# Designing a nanobody against a phage gp6-like head-tail connector protein

The target is a phage gp6-like head-tail connector protein, from a family that helps join the viral head to its tail. The nanobody sits against two mostly helical stretches that offer a mix of hydrophobic, polar and charged groups.

Target sequence: MEKSVLPLLKARLGISTDVRDPLLNAIISGIGSDCENTYGITLEEGKPEHILFVLDWATWKYQHPEDGTTPRSIQFRLKNLIIGKVGVSNEQSDVG

Starting nanobody: EVQLVESGGGLVQPGGSLRLSCAASGFPLDDDKWIHWVRRAPGKGEELVARILVDLDFTYYADSVKGRFTISADISKNTAYLQMNSLRVEDTAVYYCARASRGPGDLTSVDGLDHWGQGTLVTVSS

A model of the two together, with the target as the first chain:
């Protein structure tokens, strides 16, 4: 996930140096770990929607380092990713 | 110590309603924990009924209960609920509240439950 997201994240944040790469990779890796451990989601680099999801969440985390909350837009996308694990559902509570 | 205590079971006629409660202690319900209702009918294995992740306001229901049951939580009381409407004889089971610290790989699975309540009996009989 870091290999695909790091260049995009640096471009979005306007970061041209490698000095912050360890921090940015830790943020990206932490998102992947949270997805797998807390939400049961395996993120795939072959899926553009997963790349953009990680990019958007990592951007927010970088810009809000003291904020432990998850933005509503990310929460909705998490719900959609969780639902996608089942394939078909007629009565899920909320998809975004 | 993590504890889950179910209550609200009883005898009800088909078409009736019951609300089950699961009082949690030792952890807050909004601490990235999945809360489940699982049932075991006489002579049968464990069946997932519903699950909630409070942090995302995410709910999931087994096909057998969709549209009839609602899982919810009240964070101020640290209590999860299962509202059961339009009850059927086949809903007769012991209902358990259970917790998982890890998200399931399969939303239909009951694997990975790390703490269980004692269960509450629901009997649906005419």
């Amino acid at each position: 996930m870091e290999k695909s997201v790091l260049p995009l994240l640096k471009a979005r944040l306007g970061i041209s140096t490698d000095v912050r790469d360890p921090l940015l990779n830790a943020i990206i890796s932490g998102i992947g770990s949270d997805c797998e451990n807390t939400y049961g989601i395996t993120l795939e680099e072959g899926k553009p929607e997963h790349i953009l999801f990680v990019l958007d969440w990592a951007t927010w985390k970088y810009q809000h380092p003291e904020d432990g909350t998850t933005p509503r837009s990310i929460q909705f996308r998490l719900k959609n990713l969780i639902i996608g694990k089942v394939g078909v559902s007629n009565e899920q509570s909320d998809v975004g | 110590e993590v504890q889950l205590v179910e209550s609200g079971g009883g005898l009800v006629q088909p078409g009736g309603s019951l609300r089950l409660s699961c009082a949690a202690s030792g952890f807050p319900l909004d601490d990235d924990k999945w809360i489940h209702w699982v049932r075991r009918a006489p002579g049968k294995g464990e069946e997932l009924v519903a699950r909630i992740l409070v942090d995302l306001d995410f709910t999931y229901y087994a096909d057998s209960v969709k549209g009839r049951f609602t899982i919810s939580a009240d964070i101020s009381k640290n209590t999860a609920y299962l509202q059961m409407n339009s009850l059927r004889v086949e809903d007769t089971a012991v209902y358990y509240c259970a917790r998982a610290s890890r998200g399931p790989g399969d939303l239909t699975s009951v694997d990975g439950l790390d703490h269980w309540g004692q269960g509450t009996l629901v009997t649906v009989s005419s």

All structures and binding changes here are a computational model's predictions, not experimental observations. Numbering is sequential along each chain and follows no antibody scheme. Each mutant is made from, and compared with, the template, meaning the best nanobody so far.

## The CDR3 loop and the edge of CDR2

The first mutant combines Asp31 to Pro, Ser101 to Lys, Pro104 to Gly and Asp106 to Tyr. Neither aspartate has a stable target contact, Ser101 grazes target Asn37, and the Pro104 backbone hydrogen-bonds to target Lys85. The model finds it far less likely to bind and cannot place it reliably. Losing proline's stiffness may loosen CDR3, though no substitution is isolated.

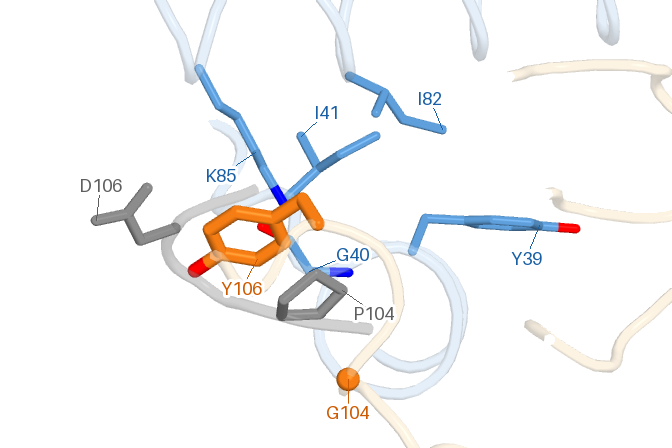
Asp106 to Tyr and Pro104 to Gly, overlaid on the template's pose near target Tyr39, Ile82 and Lys85, with old side chains gray, new ones orange and target residues blue. The close-ups each come from a single predicted structure, whose polar contacts are dashed; the text goes by what most predictions agree on, which may be fewer bonds.

Next, Asp55 to Gln accompanies Pro104 to Ile. Asp55 only brushes target Gln75, while Pro104 has its backbone bond to target Lys85. Binding is predicted to be less likely, with no dependable pose. Proline may again matter for loop shape, but Gln55 could also be responsible.

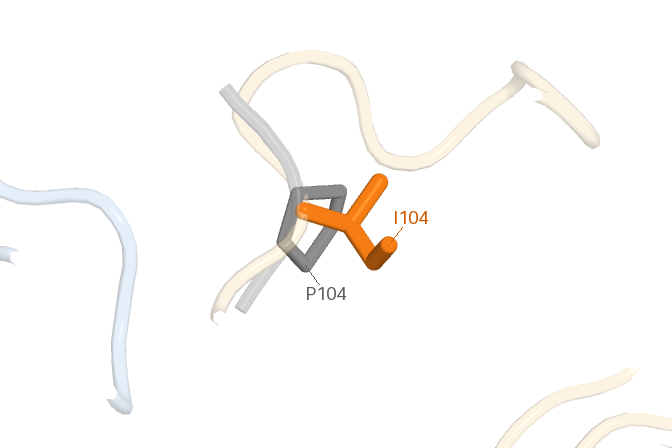
Pro104 to Ile, with no target residue close enough to draw.

Another mutant carries Ser101 to Arg, Gly103 to Ala, Gly105 to Arg and Leu107 to Lys. Ser101 and Gly105 touch the target lightly, Gly103 bonds backbone to backbone with target Asn37 and Thr38, and Leu107 rests against target Ile82, Lys85 and Val86. By the model, it is far less likely to bind. No clear pose emerges; crowding at position 103 or a charge in leucine's hydrophobic spot are plausible causes.

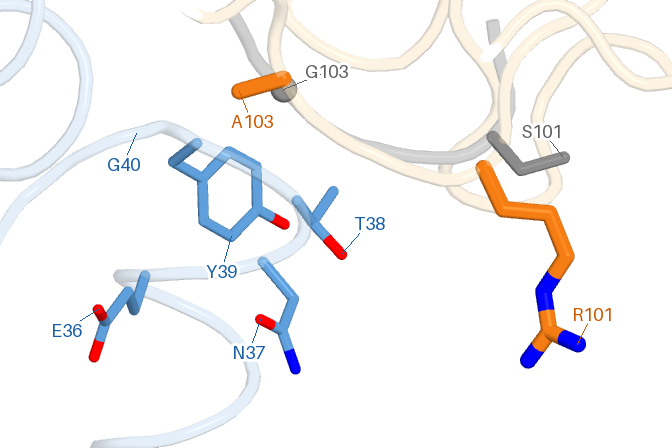
Gly103 to Ala and Ser101 to Arg beside target Glu36 through Gly40.

Gly105 to Lys alone replaces a residue that skims target Gly40 and Lys85. This mutant is more likely to bind in the model and becomes the template. Lys105 forms a salt bridge with target Glu36 and a hydrogen bond to target Thr42, so the gain probably comes from reaching polar partners that glycine cannot.

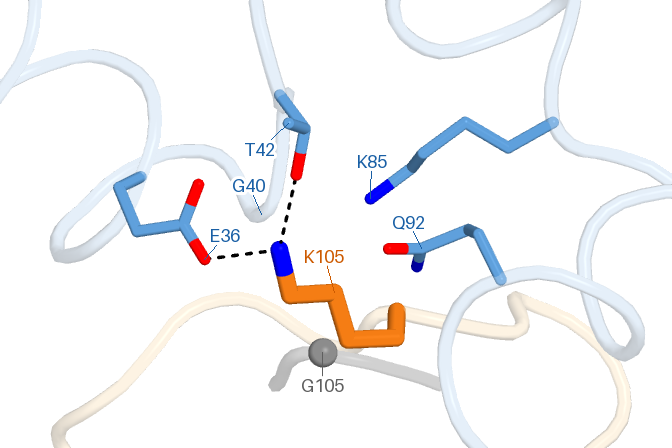
Gly105 to Lys with target Glu36, Gly40, Thr42 and Lys85.

## Around target Tyr39 and along the CDR3 flanks

Pro28 to Thr, Asp31 to Pro, Asp32 to Lys and Leu53 to Ile come together. The first two positions lack lasting contacts, while Asp32 lies against target Thr38 and Leu53 against target Tyr39. The model rates the mutant far more likely to bind, and all four substitutions carry forward.

Lys32 makes a salt bridge with target Asp34, Ile53 stays against target Tyr39, and the unchanged binder Asp55 gains a hydrogen bond to that tyrosine. Swapping a negative charge for a positive one near a target acid plausibly helps, but the credit belongs to the set.

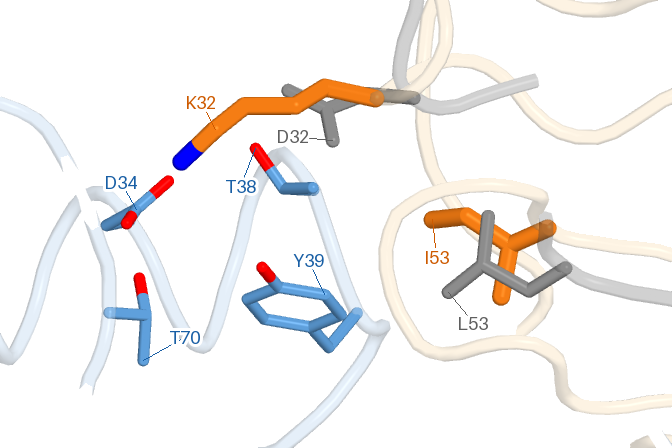
Asp32 to Lys and Leu53 to Ile with target Asp34, Thr38, Tyr39 and Thr70.

A CDR2 mutant combines Asp55 to Gly, Leu56 to Val, Asp57 to Gly and Phe58 to Tyr. Asp55 bonds to target Tyr39, and Asp57 makes only glancing contact. Leu56 nestles among target Tyr39, Gln75, Leu78 and Lys79, while Phe58 covers target Lys79, Ile82 and Ile83. The predicted chance of binding falls sharply, and the pose becomes uncertain. A shorter side chain and an added hydroxyl may spoil hydrophobic packing, and the glycines may slacken the loop.

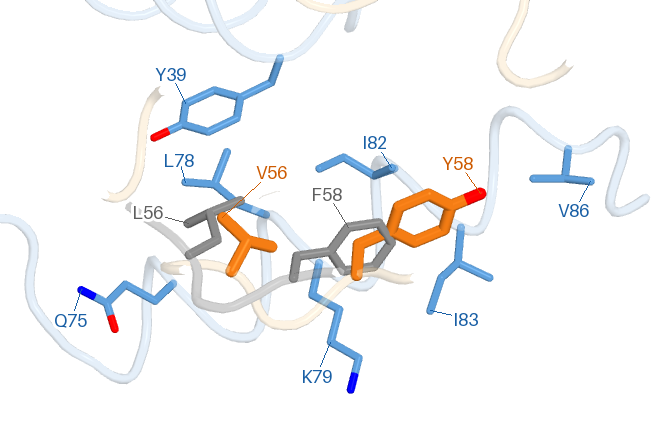
Leu56 to Val and Phe58 to Tyr near target Tyr39, Leu78, Lys79, Ile82 and Ile83.

Ser101 to Asn and Thr108 to Ser change a residue that grazes target Asn37 and one without a steady partner. The model sees binding as about equally likely, so the template stays. Contacts are unchanged, suggesting that both positions are peripheral.

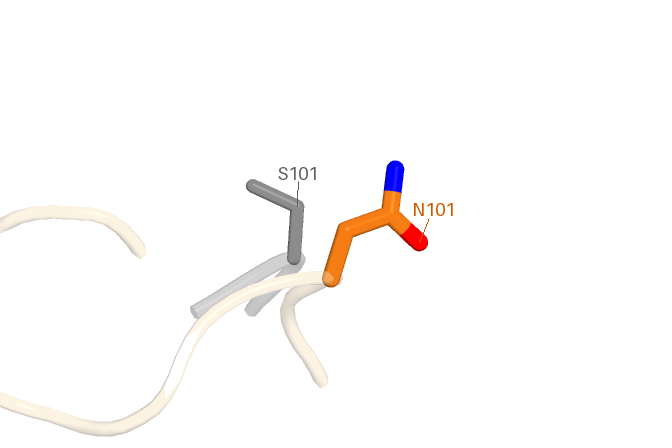
Ser101 to Asn, with no target residue within drawing range.

Val54 to Leu is paired with Asp55 to Glu. Val54 has no stable contact, and Asp55 hydrogen-bonds to target Tyr39. The pair makes binding more likely by the model and enters the template. Glu55 bonds to both Tyr39 and Thr70 of the target, probably thanks to its longer reach. Leu54 gains no contact, though an indirect contribution remains possible.

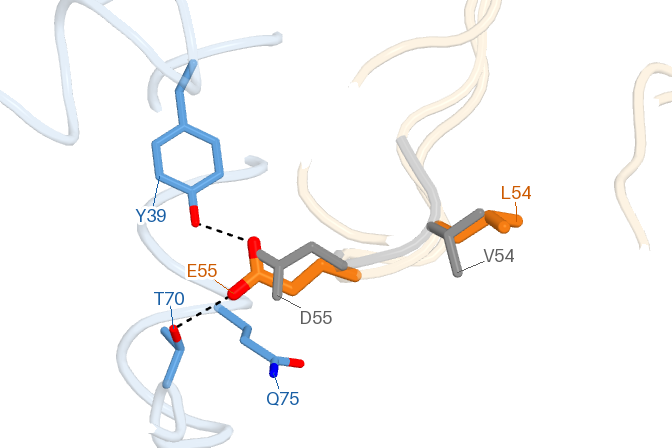
Asp55 to Glu and Val54 to Leu with target Tyr39, Thr70 and Gln75.

Glu55 to Tyr then replaces the side chain linking target Tyr39 and Thr70. The modelled likelihood of binding holds roughly level, and Glu55 is kept. Tyr55 loses the bond to Tyr39 but leans on Thr70 and hydrogen-bonds to its backbone and side chain, apparently an even trade.

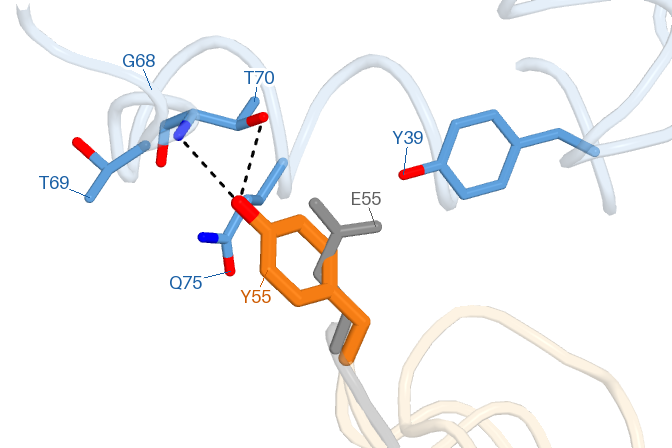
Glu55 to Tyr near target Tyr39, Gly68, Thr70 and Gln75.

## Around target Ile82 and the base of CDR3

Trp34 to Arg changes a binder residue that lies against target Ile82 and hydrogen-bonds to the backbone of target Thr38. This substitution alone leaves the nanobody far less likely to bind in the model, without a reliable pose. Arginine can donate hydrogen bonds too, but it probably cannot replace the broad, uncharged ring against isoleucine.

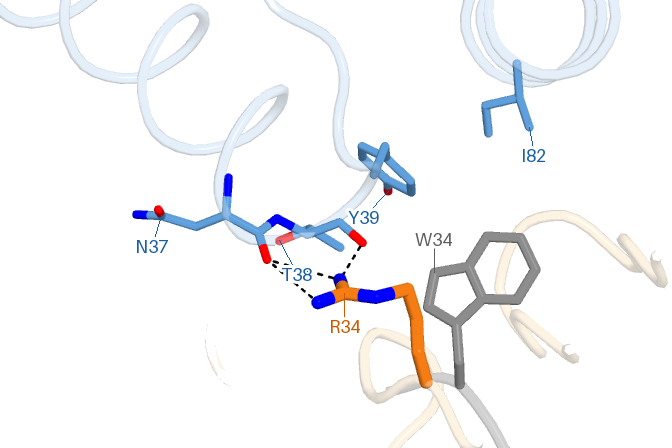
Trp34 to Arg with target Asn37, Thr38, Tyr39 and Ile82.

Ala100 to Ser and Asp111 to Ala alter two residues with no persistent target contact. Predicted binding is about as likely as before, and neither is adopted. The replacements do not engage the target either, which fits the result.

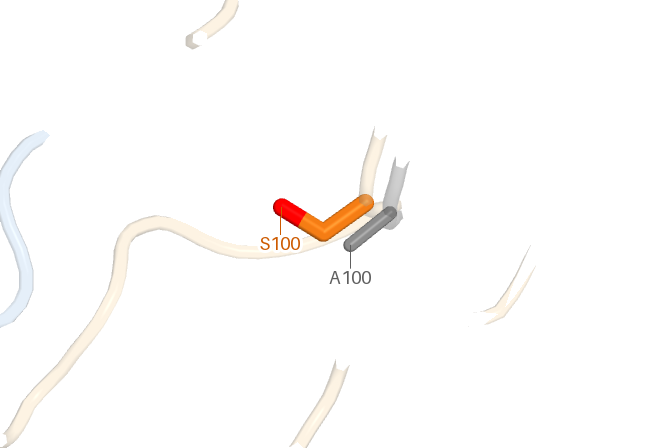
Ala100 to Ser, with no target residue near enough to show.

Leu56 to Ile comes with Leu107 to Pro. Leu56 sits among target Tyr39, Gln75, Leu78 and Lys79, with a backbone bond to Lys79, and Leu107 now touches target Ile82 and Val86. The model judges binding far less likely. Ile56 preserves those contacts, whereas Pro107 keeps Val86 but loses Ile82. That loss and proline's restricted backbone make position 107 the likelier cause, although it is not tested alone.

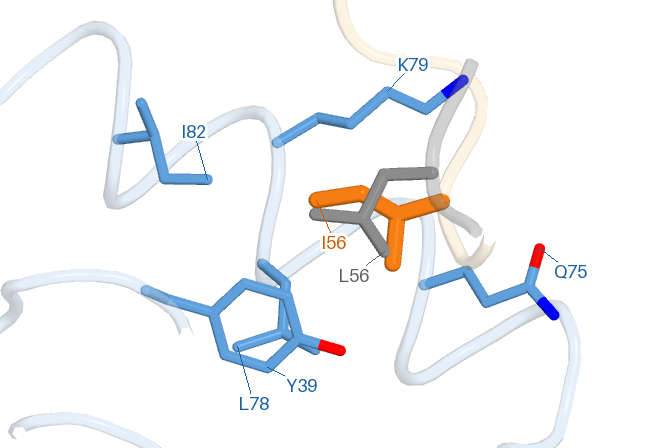
Leu56 to Ile among target Tyr39, Gln75, Leu78, Lys79 and Ile82.

## Target Glu36 and contacts across the loops

One mutant combines Trp34 to Tyr, Leu56 to Met, Gly103 to Ser and Lys105 to Gln. In the template, Trp34 meets target Thr38 and Ile82, Leu56 fills its niche by target Tyr39, Gly103 bonds to the backbone of target Asn37, and Lys105 pairs with target Glu36. The result is computed to be far less likely to bind and has no trustworthy pose. Packing, backbone fit and charge pairing could all suffer, and their effects cannot be separated.

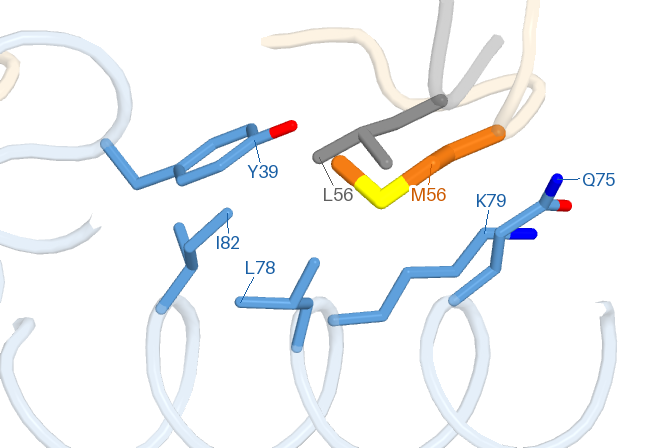
Leu56 to Met among target Tyr39, Gln75, Leu78, Lys79 and Ile82.

Thr28 to Pro, Lys32 to Ser, Leu54 to Val and Lys105 to Gly form another set. Thr28 and Leu54 have no steady contacts, and Lys105 pairs with target Glu36. Lys32 no longer shows its salt bridge and merely brushes target Thr38, Tyr39, Gly68 and Thr70. Binding becomes far less likely according to the model, which finds no convincing placement. Losing the Glu36 bridge probably contributes, given the earlier gain from Lys105 alone.

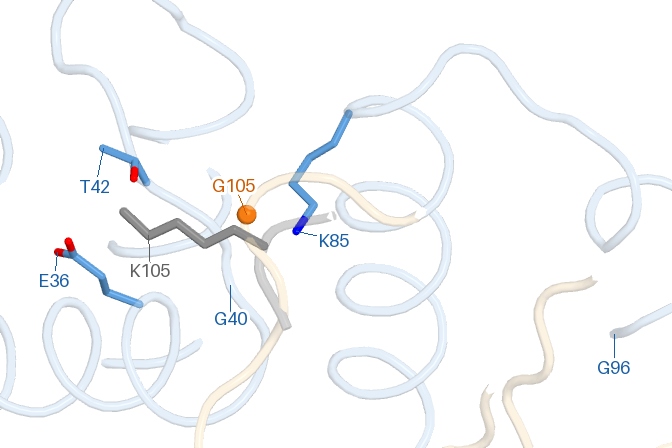
Lys105 to Gly with target Glu36, Gly40, Thr42 and Lys85.

Ser101 to Gln revisits the serine that grazes target Asn37. The model finds the mutant about as likely to bind as the template, which is retained. Gln101 makes the same faint contact, so extra length seems to add nothing here.

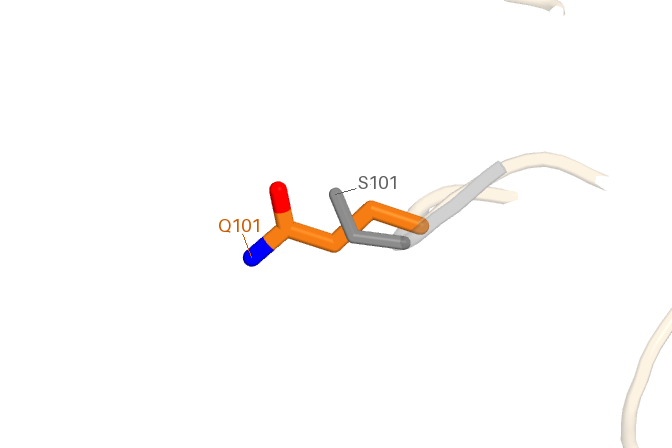
Ser101 to Gln, with no target residue close enough to appear.

Ile53 to Trp and Lys105 to Arg change the residues contacting target Tyr39 and Glu36, respectively. Together they make predicted binding far less likely, and no pose is well supported. Arginine keeps the positive charge, so tryptophan's bulk is a reasonable suspect, but arginine's different shape cannot be excluded.

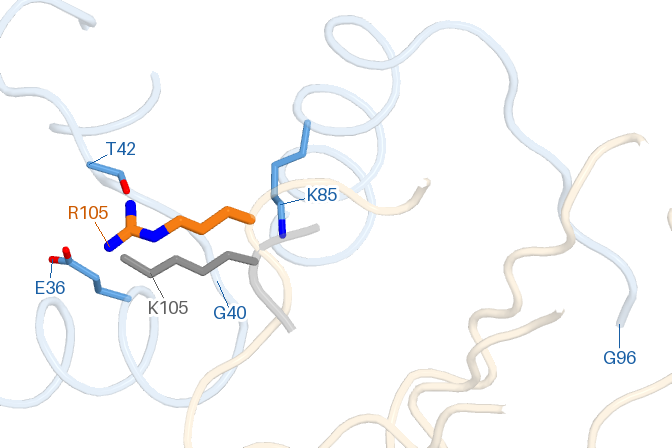
Lys105 to Arg with target Glu36, Gly40, Thr42 and Lys85.

## The whole interface

The best design carries Pro28 to Thr, Asp31 to Pro, Asp32 to Lys, Leu53 to Ile, Val54 to Leu, Asp55 to Glu and Gly105 to Lys. By the model, it is far more likely to bind than the starting nanobody, and its interface is confidently predicted.

Final nanobody: EVQLVESGGGLVQPGGSLRLSCAASGFTLDPKKWIHWVRRAPGKGEELVARIILELDFTYYADSVKGRFTISADISKNTAYLQMNSLRVEDTAVYYCARASRGPKDLTSVDGLDHWGQGTLVTVSS

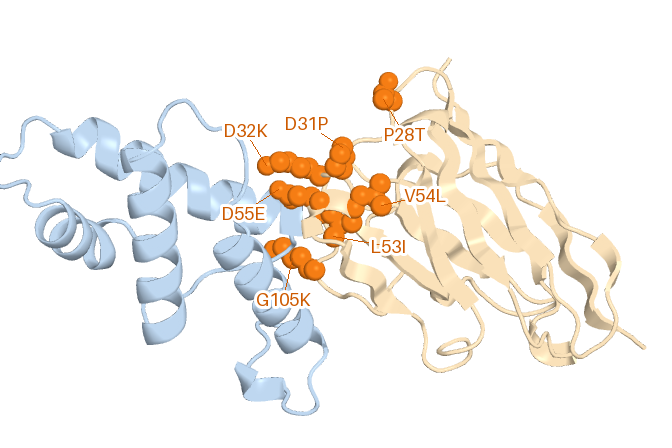
The final complex, with the target pale blue, the binder pale orange and side chains that differ from the start as orange spheres.

The predictions favor a hydrophobic center, with the binder's aromatic Trp34 and Phe58 and aliphatic Ile53, Leu56 and Leu107 covering target Tyr39 and the helical face from Gln75 to Val86. Around it, they favor Lys105 opposite target Glu36 and a side chain at binder position 55 that can hydrogen-bond to target Thr70, whether glutamate or tyrosine. Lys32 belongs to a strongly favored set, although its salt bridge does not persist. In CDR3, Arg102 and the backbones of Gly103 and Pro104 supply hydrogen bonds to target Asn37 and Lys85.

Modest substitutions at binder positions 100, 101, 108 and 111 make little predicted difference. The clearest thing to avoid is arginine in place of Trp34. On the weaker evidence of combined substitutions, the predictions also discourage a bulky ring at 53, charge or proline at 107, glycines in the 55 to 58 stretch, and replacing Gly103 or Pro104.